# Designing a minibinder against Protein ArsC

The target is Protein ArsC: MTDKPTVLFVCVHNAGRSQMAAGYLQELAGDRIQVLSAGSEPKDRINPVAVEAMAEEGIDIRGNTPKLLTVDAVRESDVVITMGCGDACPIFPGKRYEDWQLDDPAGQDADTVRRIRDDIRARVETLIGELAPAGDRT

The starting minibinder is: SNRYRYKLERLIREVAKEKGIEDREIERAEEVIKNFTDRQIENLYKQIKKNPDFLLEFIAELD

The two are predicted to dock like this:
């Protein structure tokens, strides 16, 4: 555990799923894991329903800006998590790639967005346990 | 799929010829690619098709 692993979350717009995942990973383990997020077709701003859902968890993602996925971001990363945009993601040897099949929160009611959010949190917590196991506490 | 594996092999060889990539490096890349999933093969094909210079970046990251 001498080096900080880098995790990249990618969805289509970088406005919902990947922003919620990045928000959780940063909040729960940002001292131990470098967190990046991007979109293959980024929007101008974060989806308001994602902002509201994360605010309920005490996590503020309003300051984040959706951004275009780059080859350099993937090269820099140790783990790449795709959330519905996997065919747009550059593939390098020696990296851990995962695809998380998550519903798009855009246009969904609040209860549906909360279910998506909670699924993301659970997956993020599992990922943290694999990358920065117990014994690291803040 | 099997279809993209064939397409990717052909594409790699065409791009490698254009960029002067040695056979030794092509063979190494093809060996690594054998372990990729079909989805990864399709993604790699599309990436190189869109940007042939990516093959050079891919080869640079081989063990």
């Amino acid at each position: 555990m001498t080096d900080k692993p880098t995790v990249l979350f990618v969805c289509v717009h970088n406005a919902g799923r990947s922003q919620m995942a990045a928000g959780y990973l940063q909040e729960l383990a940002g001292d131990r894991i470098q967190v990046l997020s991007a979109g293959s077709e980024p929007k101008d701003r974060i989806n308001p329903v994602a902002v509201e859902a994360m605010a309920e968890e005490g996590i503020d993602i309003r300051g984040n800006t959706p951004k275009l996925l780059t080859v350099d971001a993937v090269r820099e990363s140790d783990v790449v998590i795709t959330m519905g945009c996997g065919d747009a993601c550059p593939i390098f040897p020696g990296k851990r790639y995962e695809d998380w099949q998550l519903d798009d929160p855009a246009g969904q009611d609040a209860d549906t967005v909360r279910r998506i959010r909670d699924d993301i949190r659970a997956r993020v917590e599992t990922l943290i346990g694999e990358l920065a196991p117990a014994g690291d506490r803040t | 799929s099997n279809r993209y594996r064939y397409k990717l092999e052909r594409l790699i060889r065409e791009v490698a010829k254009e960029k002067g990539i040695e056979d030794r490096e092509i063979e190494r890349a093809e060996e690594v690619i054998k372990n990729f999933t079909d989805r990864q093969i399709e993604n790699l094909y599309k990436q190189i098709k869109k940007n042939p210079d990516f093959l050079l970046e891919f080869i640079a990251e081989l063990d």

All structures here are computed, and every binding outcome comes from scoring their predicted interfaces rather than from measurement.

## Around the target's Pro90 to Pro93

Round 1 puts tryptophan in place of the binder's Phe54, and the variant ranks worse than the starting design, our reference. From helix 4, Phe54 rests against the target's Pro90 and Phe92. With tryptophan, the model cannot place the binder reliably, perhaps because the larger ring fits this nonpolar spot poorly.

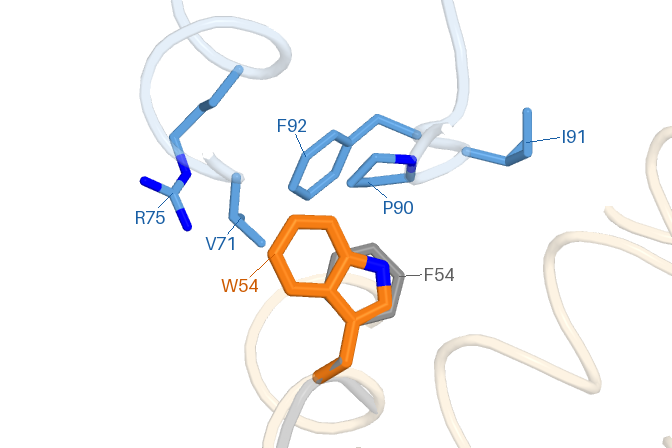
Tryptophan in place of Phe54, overlaid on the earlier pose near the target's Pro90 and Phe92, with the old side chain gray, the new one orange and target residues blue. In every panel, a dashed line is a polar contact in that particular model; some don't hold up in repeat predictions, and the text doesn't count them.

Round 2 tries asparagine in place of Phe36 and lysine in place of Leu62. Predicted binding is weaker. Phe36, in a binder loop, covers the target's Ile91, while Leu62 in helix 4 meets its Pro93. The variant has no dependable docking position. Polar groups probably suit these greasy partners badly, though either substitution could be responsible.

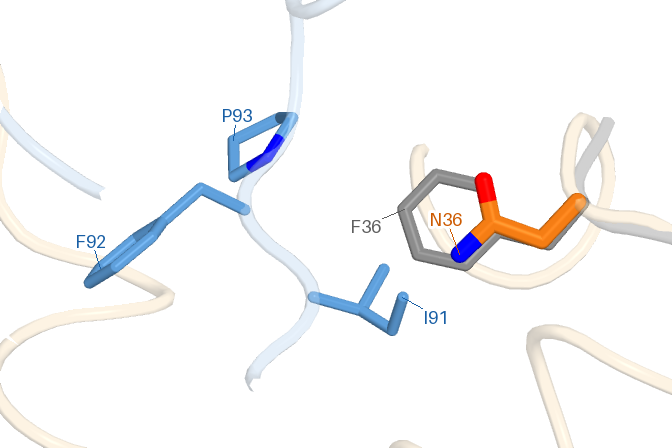
Asparagine in place of Phe36, overlaid on the earlier pose beside the target's Ile91, Phe92 and Pro93.

In round 3, glutamine in place of Lys46 and phenylalanine in place of Leu62 give a poorer predicted binder. The first removes the charge behind helix 3's salt bridge to the target's Asp87, and the second adds bulk where leucine meets Pro93. The modelled complex is too uncertain to tell which matters.

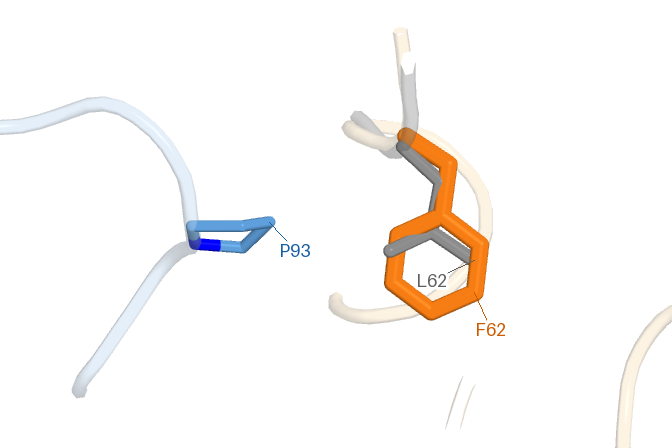
Phenylalanine in place of Leu62, with the target's Pro93.

## Polar side chains facing Arg75 and the target loop

Round 4 combines methionine in place of Gln47 with isoleucine in place of Glu61, a pairing computed to be unfavorable. Gln47 in helix 3 lies against the target's Pro90. Glu61 in helix 4 touches Phe92 and Pro93 and forms a salt bridge with Arg75, which isoleucine cannot do. No trustworthy pose emerges, so the lost charge is only a suspect.

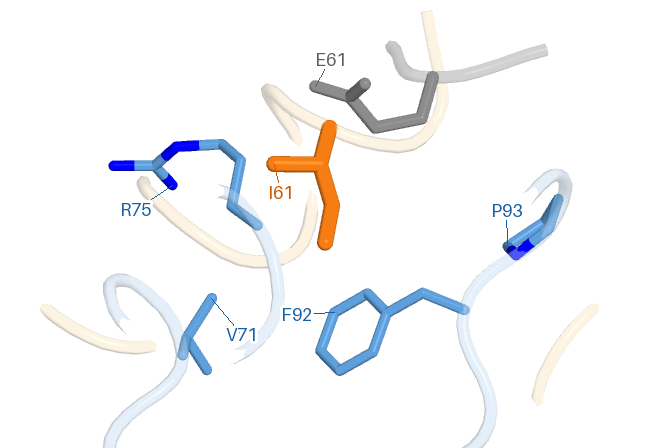
Isoleucine in place of Glu61, near the target's Arg75, Phe92 and Pro93.

With tryptophan in place of Phe36 and glutamate in place of Gln47, the round 5 design is less likely to bind, by the model. Its placement is uncertain too. The bigger ring may crowd the target's Ile91, or the new acid may be unwelcome beside Pro90 and the acidic Asp87.

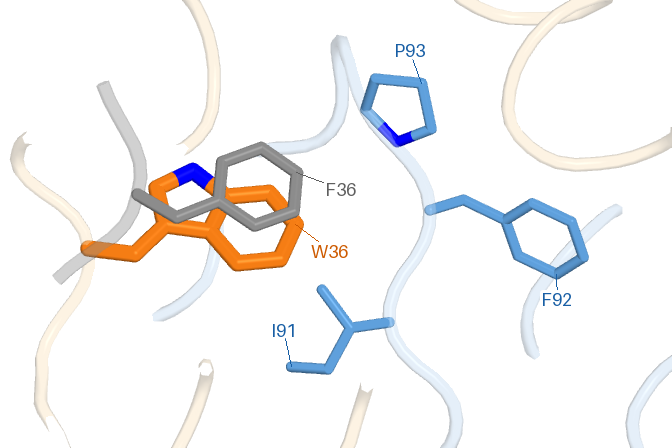
Tryptophan in place of Phe36, beside the target's Ile91, Phe92 and Pro93.

## The binder's Phe36 and Phe54

Round 6 brings glycine in place of Phe36 and methionine in place of Phe54, and it ranks worse. Glycine leaves no side chain to cover the target's Ile91, and methionine offers Pro90 and Phe92 a flexible chain instead of a flat ring. The model settles on no convincing arrangement, plausibly because too much nonpolar contact is gone.

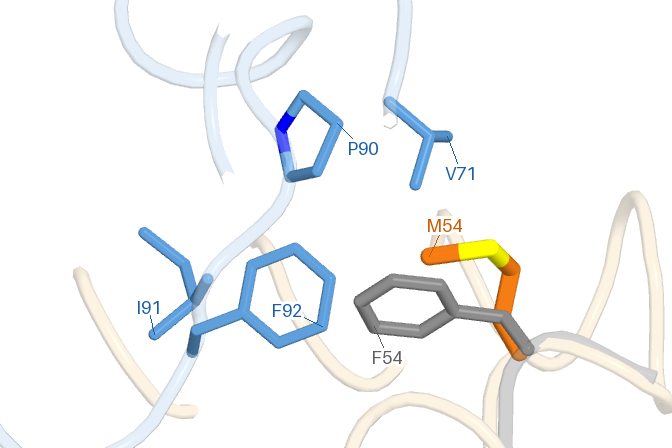
Methionine in place of Phe54, overlaid on the earlier pose near the target's Pro90, Ile91 and Phe92.

## Charges near Arg75 and Asp87

Predicted binding is weaker in round 7, with isoleucine in place of Glu57. This helix 4 glutamate pairs with the target's Arg75 and leans on Phe92. Isoleucine could offer nonpolar contact, yet the docking becomes unreliable, suggesting that an acid is the better neighbor for Arg75.

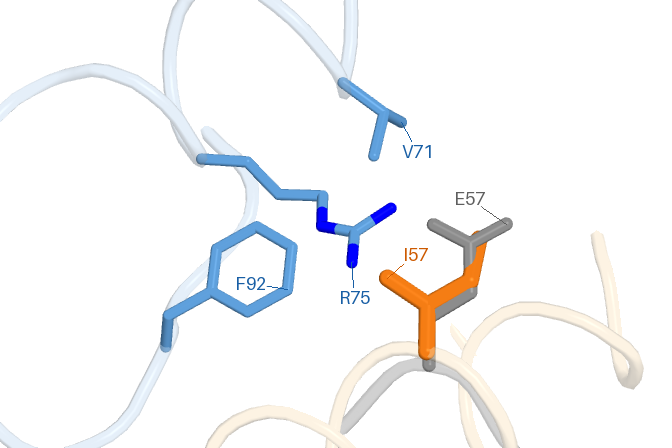
Isoleucine in place of Glu57, near the target's Val71, Arg75 and Phe92.

Arginine in place of Lys46, in round 8, ranks about level with the reference and is not kept. Lysine's salt bridge to the target's Asp87 disappears, and arginine finds no lasting partner despite carrying the same charge. That particular bridge seems to contribute little.

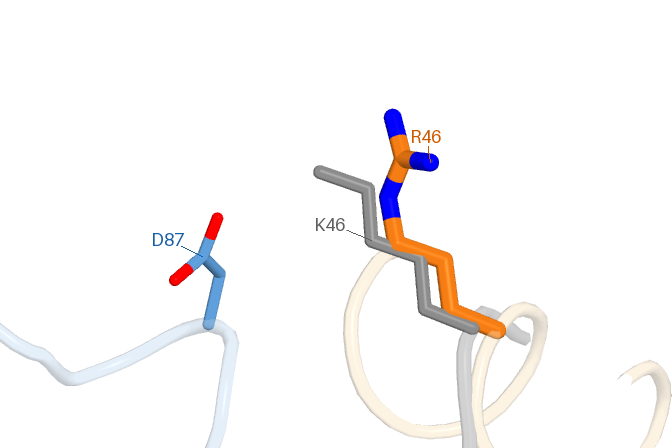
Arginine in place of Lys46, with the target's Asp87.

Round 9 uses histidine in place of Lys46 and asparagine in place of Gln47. The result is a better predicted binder and becomes the reference. His46 lies against the target's Asp87 without the old salt bridge. Where glutamine touched Pro90, the shorter Asn47 hydrogen bonds to the backbone of Asp87, Cys89 and Ile91. An amide is well suited to a loop's exposed backbone, although the two substitutions share the credit.

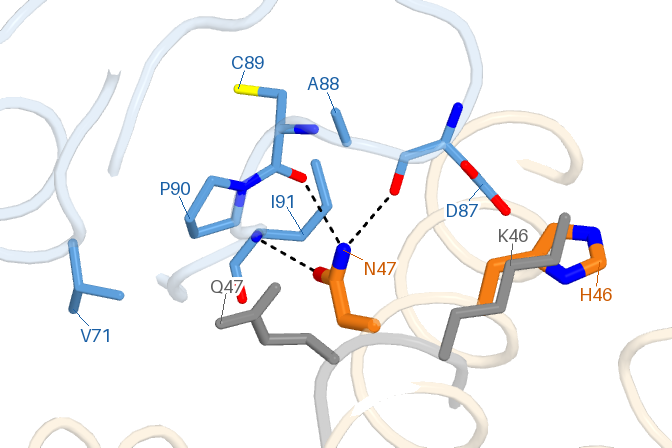
Asparagine in place of Gln47 and histidine in place of Lys46, along the target's Asp87 to Ile91.

## Around the target's Ile91

Round 10 has glycine in place of Leu44 and tyrosine in place of Phe58, and predicted binding is far weaker. Leu44 in helix 3 only grazes the target's Ile91, whereas Phe58 in helix 4 spans Ile91, Phe92 and Pro93. The variant cannot be docked with any certainty. Glycine may loosen its helix, or tyrosine may push a hydroxyl into a nonpolar patch.

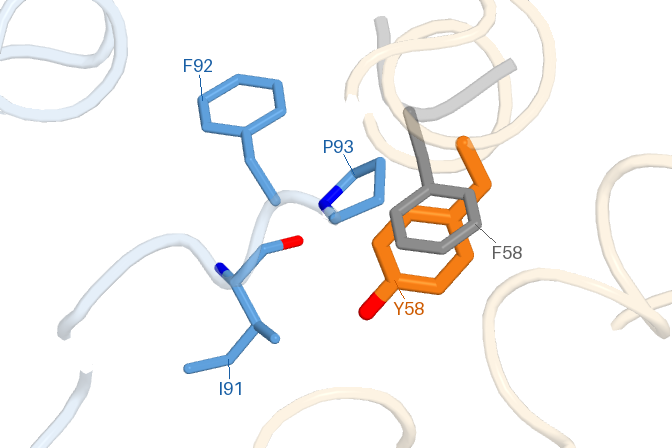
Tyrosine in place of Phe58, overlaid on the earlier pose at the target's Ile91, Phe92 and Pro93.

Proline in place of Thr37 is computed to be favorable in round 11 and is carried forward. Neither residue at this binder loop position keeps contact with the target, but the binder's Gln40 and Leu44 now settle against the target's Ile91. Proline restricts the backbone, so it may help position the nearby helix 3.

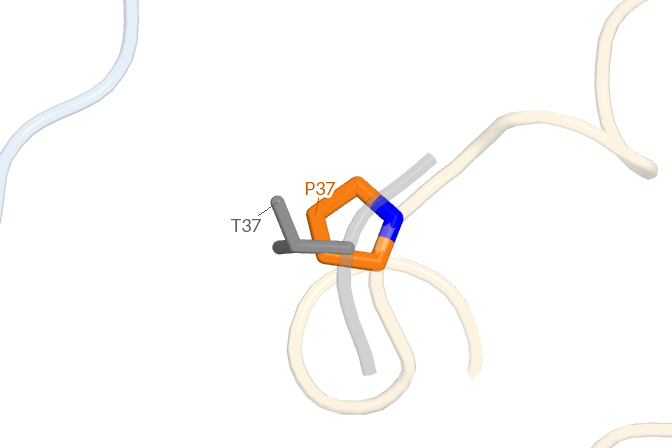
Proline in place of Thr37, with no target residue close enough to draw.

## Helix 3 and the target's Asp87

Round 12 puts arginine in place of Glu42. The design is more likely to bind, by the model, and takes over as the reference. The glutamate had no regular partner, but arginine forms a salt bridge with the target's Asp87. The binder's Asn43 also gains hydrogen bonds to the backbone of Asp87 and Cys89, and its Asn47 to that of Asp87. Turning a like charge into an opposite one probably draws helix 3 toward the loop.

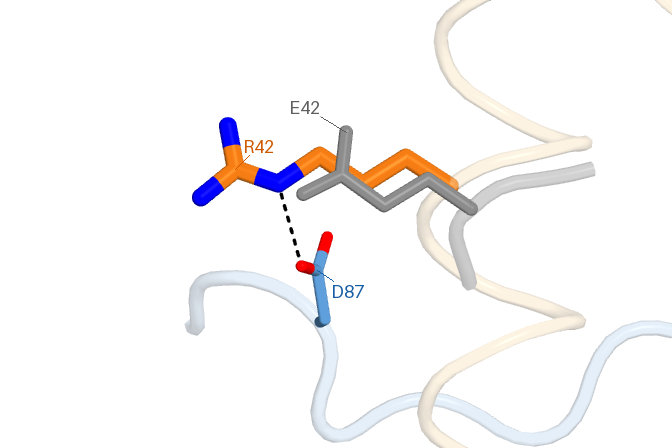
Arginine in place of Glu42, with the target's Asp87.

Alanine in place of Gln40 ranks far worse in round 13. Like glutamine, it touches the target's Ile91, and it adds Tyr97, while the binder's Val32 reaches Pro93. However, backbone hydrogen bonds from Asn43 to the target's Cys89 and from Asn47 to its Asp87 vanish, as does Glu57's contact with Phe92. The smaller side chain may let the binder shift, at least with these neighbors.

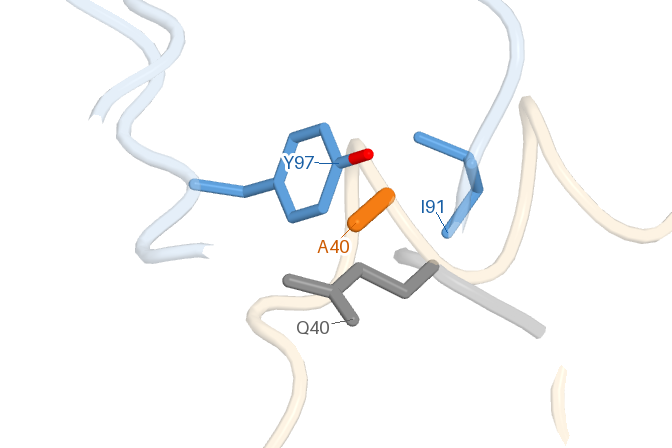
Alanine in place of Gln40, near the target's Ile91 and Tyr97.

Round 14, with lysine in place of Arg42 and asparagine in place of Glu57, yields a much poorer predicted binder. Both original residues form salt bridges, to the target's Asp87 and Arg75 respectively. Lysine keeps its charge with less reach, and asparagine is neutral. The predicted arrangement is too doubtful to separate their effects.

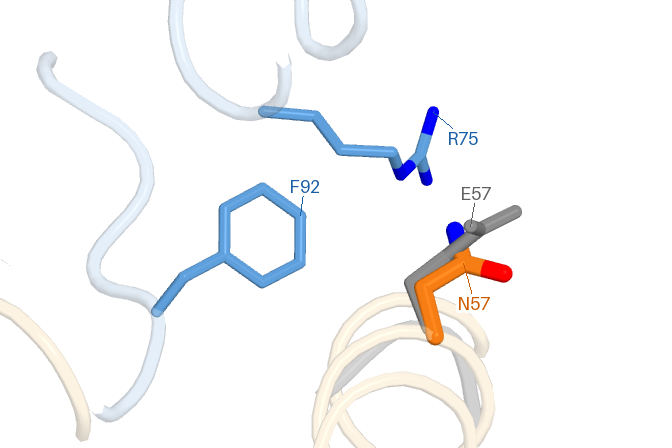
Asparagine in place of Glu57, overlaid on the earlier pose near the target's Arg75 and Phe92.

## The binder's rim and the target strand

In round 15, lysine in place of Asn35 leaves predicted binding essentially unchanged and is set aside. This helix 2 position does not consistently touch the target with either residue, so the added charge seems to have nothing to act on.

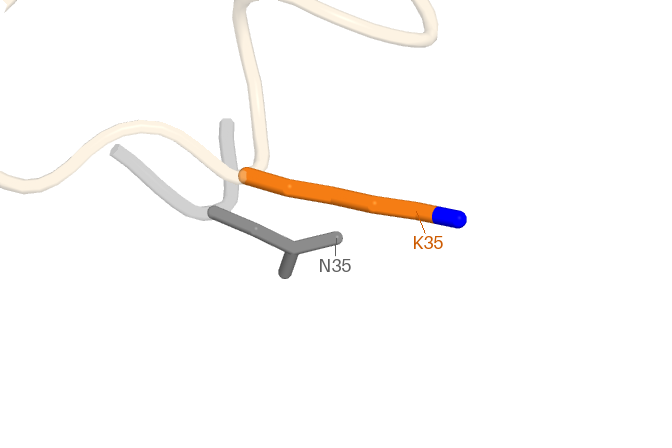
Lysine in place of Asn35, with no target residue within drawing range.

Round 16 pairs phenylalanine in place of Arg39 with alanine in place of Gln40. Predicted binding is stronger, and both enter the reference. In helix 3, arginine only brushed the target's Tyr97 and Asp99, but the ring lies along Tyr97, Glu98 and Asp99. Ala40 still meets Ile91. The binder's Asn43 trades its backbone hydrogen bond from Asp87 to Ala88, Asn47 loses its bond to Asp87, and Glu57 leaves Phe92.

Since alanine alone ranked far worse on the same reference, Phe39 makes the difference, probably by extending the contact surface onto the strand. Whether it needs the small neighbor is untested.

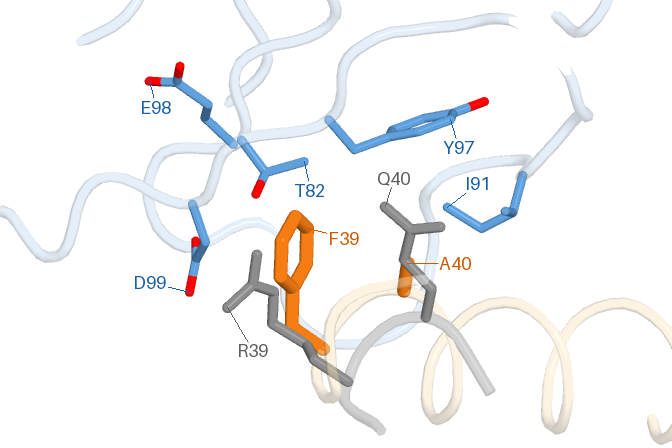
Phenylalanine in place of Arg39 and alanine in place of Gln40, near the target's Ile91, Tyr97, Glu98 and Asp99.

Arginine in place of Glu9 is computed to be roughly neutral in round 17, so the reference stays. Both side chains sit on helix 1, clear of the target, which likely explains why reversing the charge matters so little.

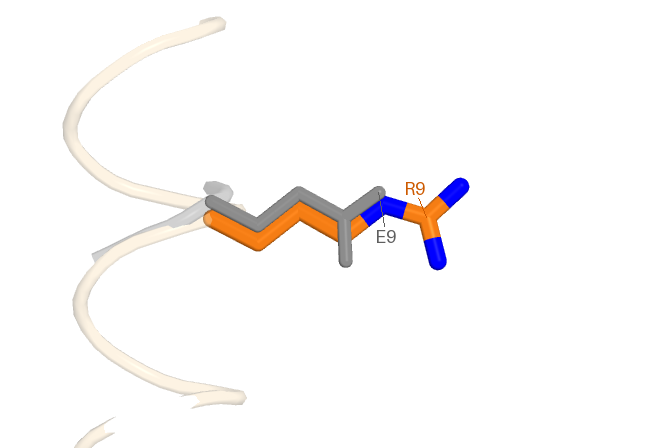
Arginine in place of Glu9, with no target residue near enough to show.

## Side chains facing Arg75 and Ile91

Round 18 tries aspartate in place of Glu57, which ranks about the same and is not adopted. The salt bridge to the target's Arg75 gives way to faint contact with Arg75 and Phe92. Given the isoleucine result, nearby negative charge may matter more than the bridge itself.

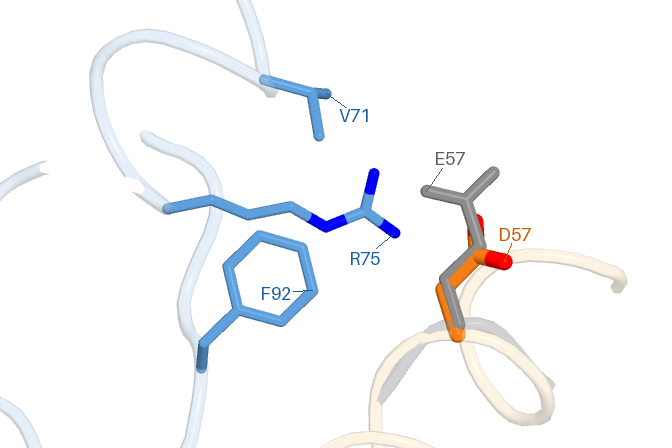
Aspartate in place of Glu57, near the target's Val71, Arg75 and Phe92.

Methionine in place of Leu44 makes the round 19 design less likely to bind, by the model. Both residues sit against the target's Ile91, so the contacts do not explain the drop.

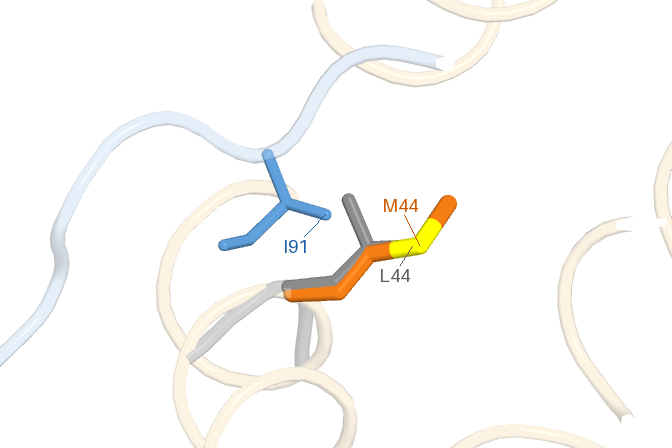
Methionine in place of Leu44, with the target's Ile91.

## What ArsC wants from a binder

The best design comes from round 16 and ranks far better than the start, with a confidently predicted interface. It carries Pro37, Phe39, Ala40, Arg42, His46 and Asn47: SNRYRYKLERLIREVAKEKGIEDREIERAEEVIKNFPDFAIRNLYHNIKKNPDFLLEFIAELD

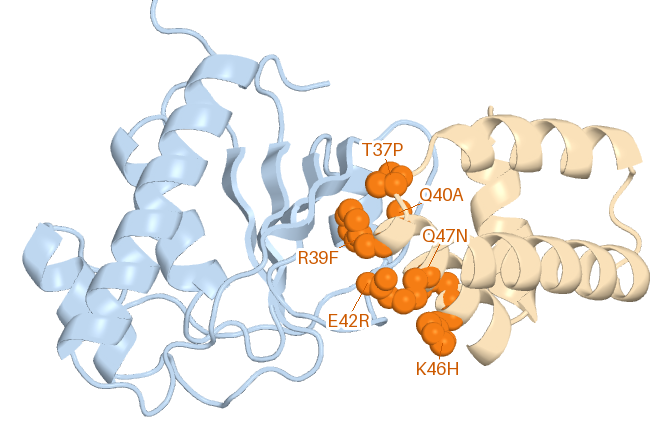
The whole final complex, with the target pale blue, the binder pale orange and side chains that differ from the start as orange spheres.

The predictions favor nonpolar cover for the target's Pro90 to Pro93, supplied by the binder's Phe36, Phe54, Phe58, Leu44 and Leu62, with Val32 and Ala40 alongside. They also favor a ring at binder position 39 against the Tyr97 to Asp99 strand, and proline in the loop at 37.

Around that patch, the preferred side chains are polar. The binder's Asn43 and Asn47 hydrogen bond to the target loop's backbone, Arg42 forms a salt bridge with Asp87, and His46 hydrogen bonds to the same aspartate. Acids at binder positions 57 and 61 face the target's Arg75, with aspartate tolerated at 57.

The model disfavors tryptophan at 54, methionine at 44, isoleucine at 57, and alanine at 40 without Phe39. Replacing Phe36, Phe58, Glu61 or Leu62 also looks risky, though that evidence comes only from paired substitutions.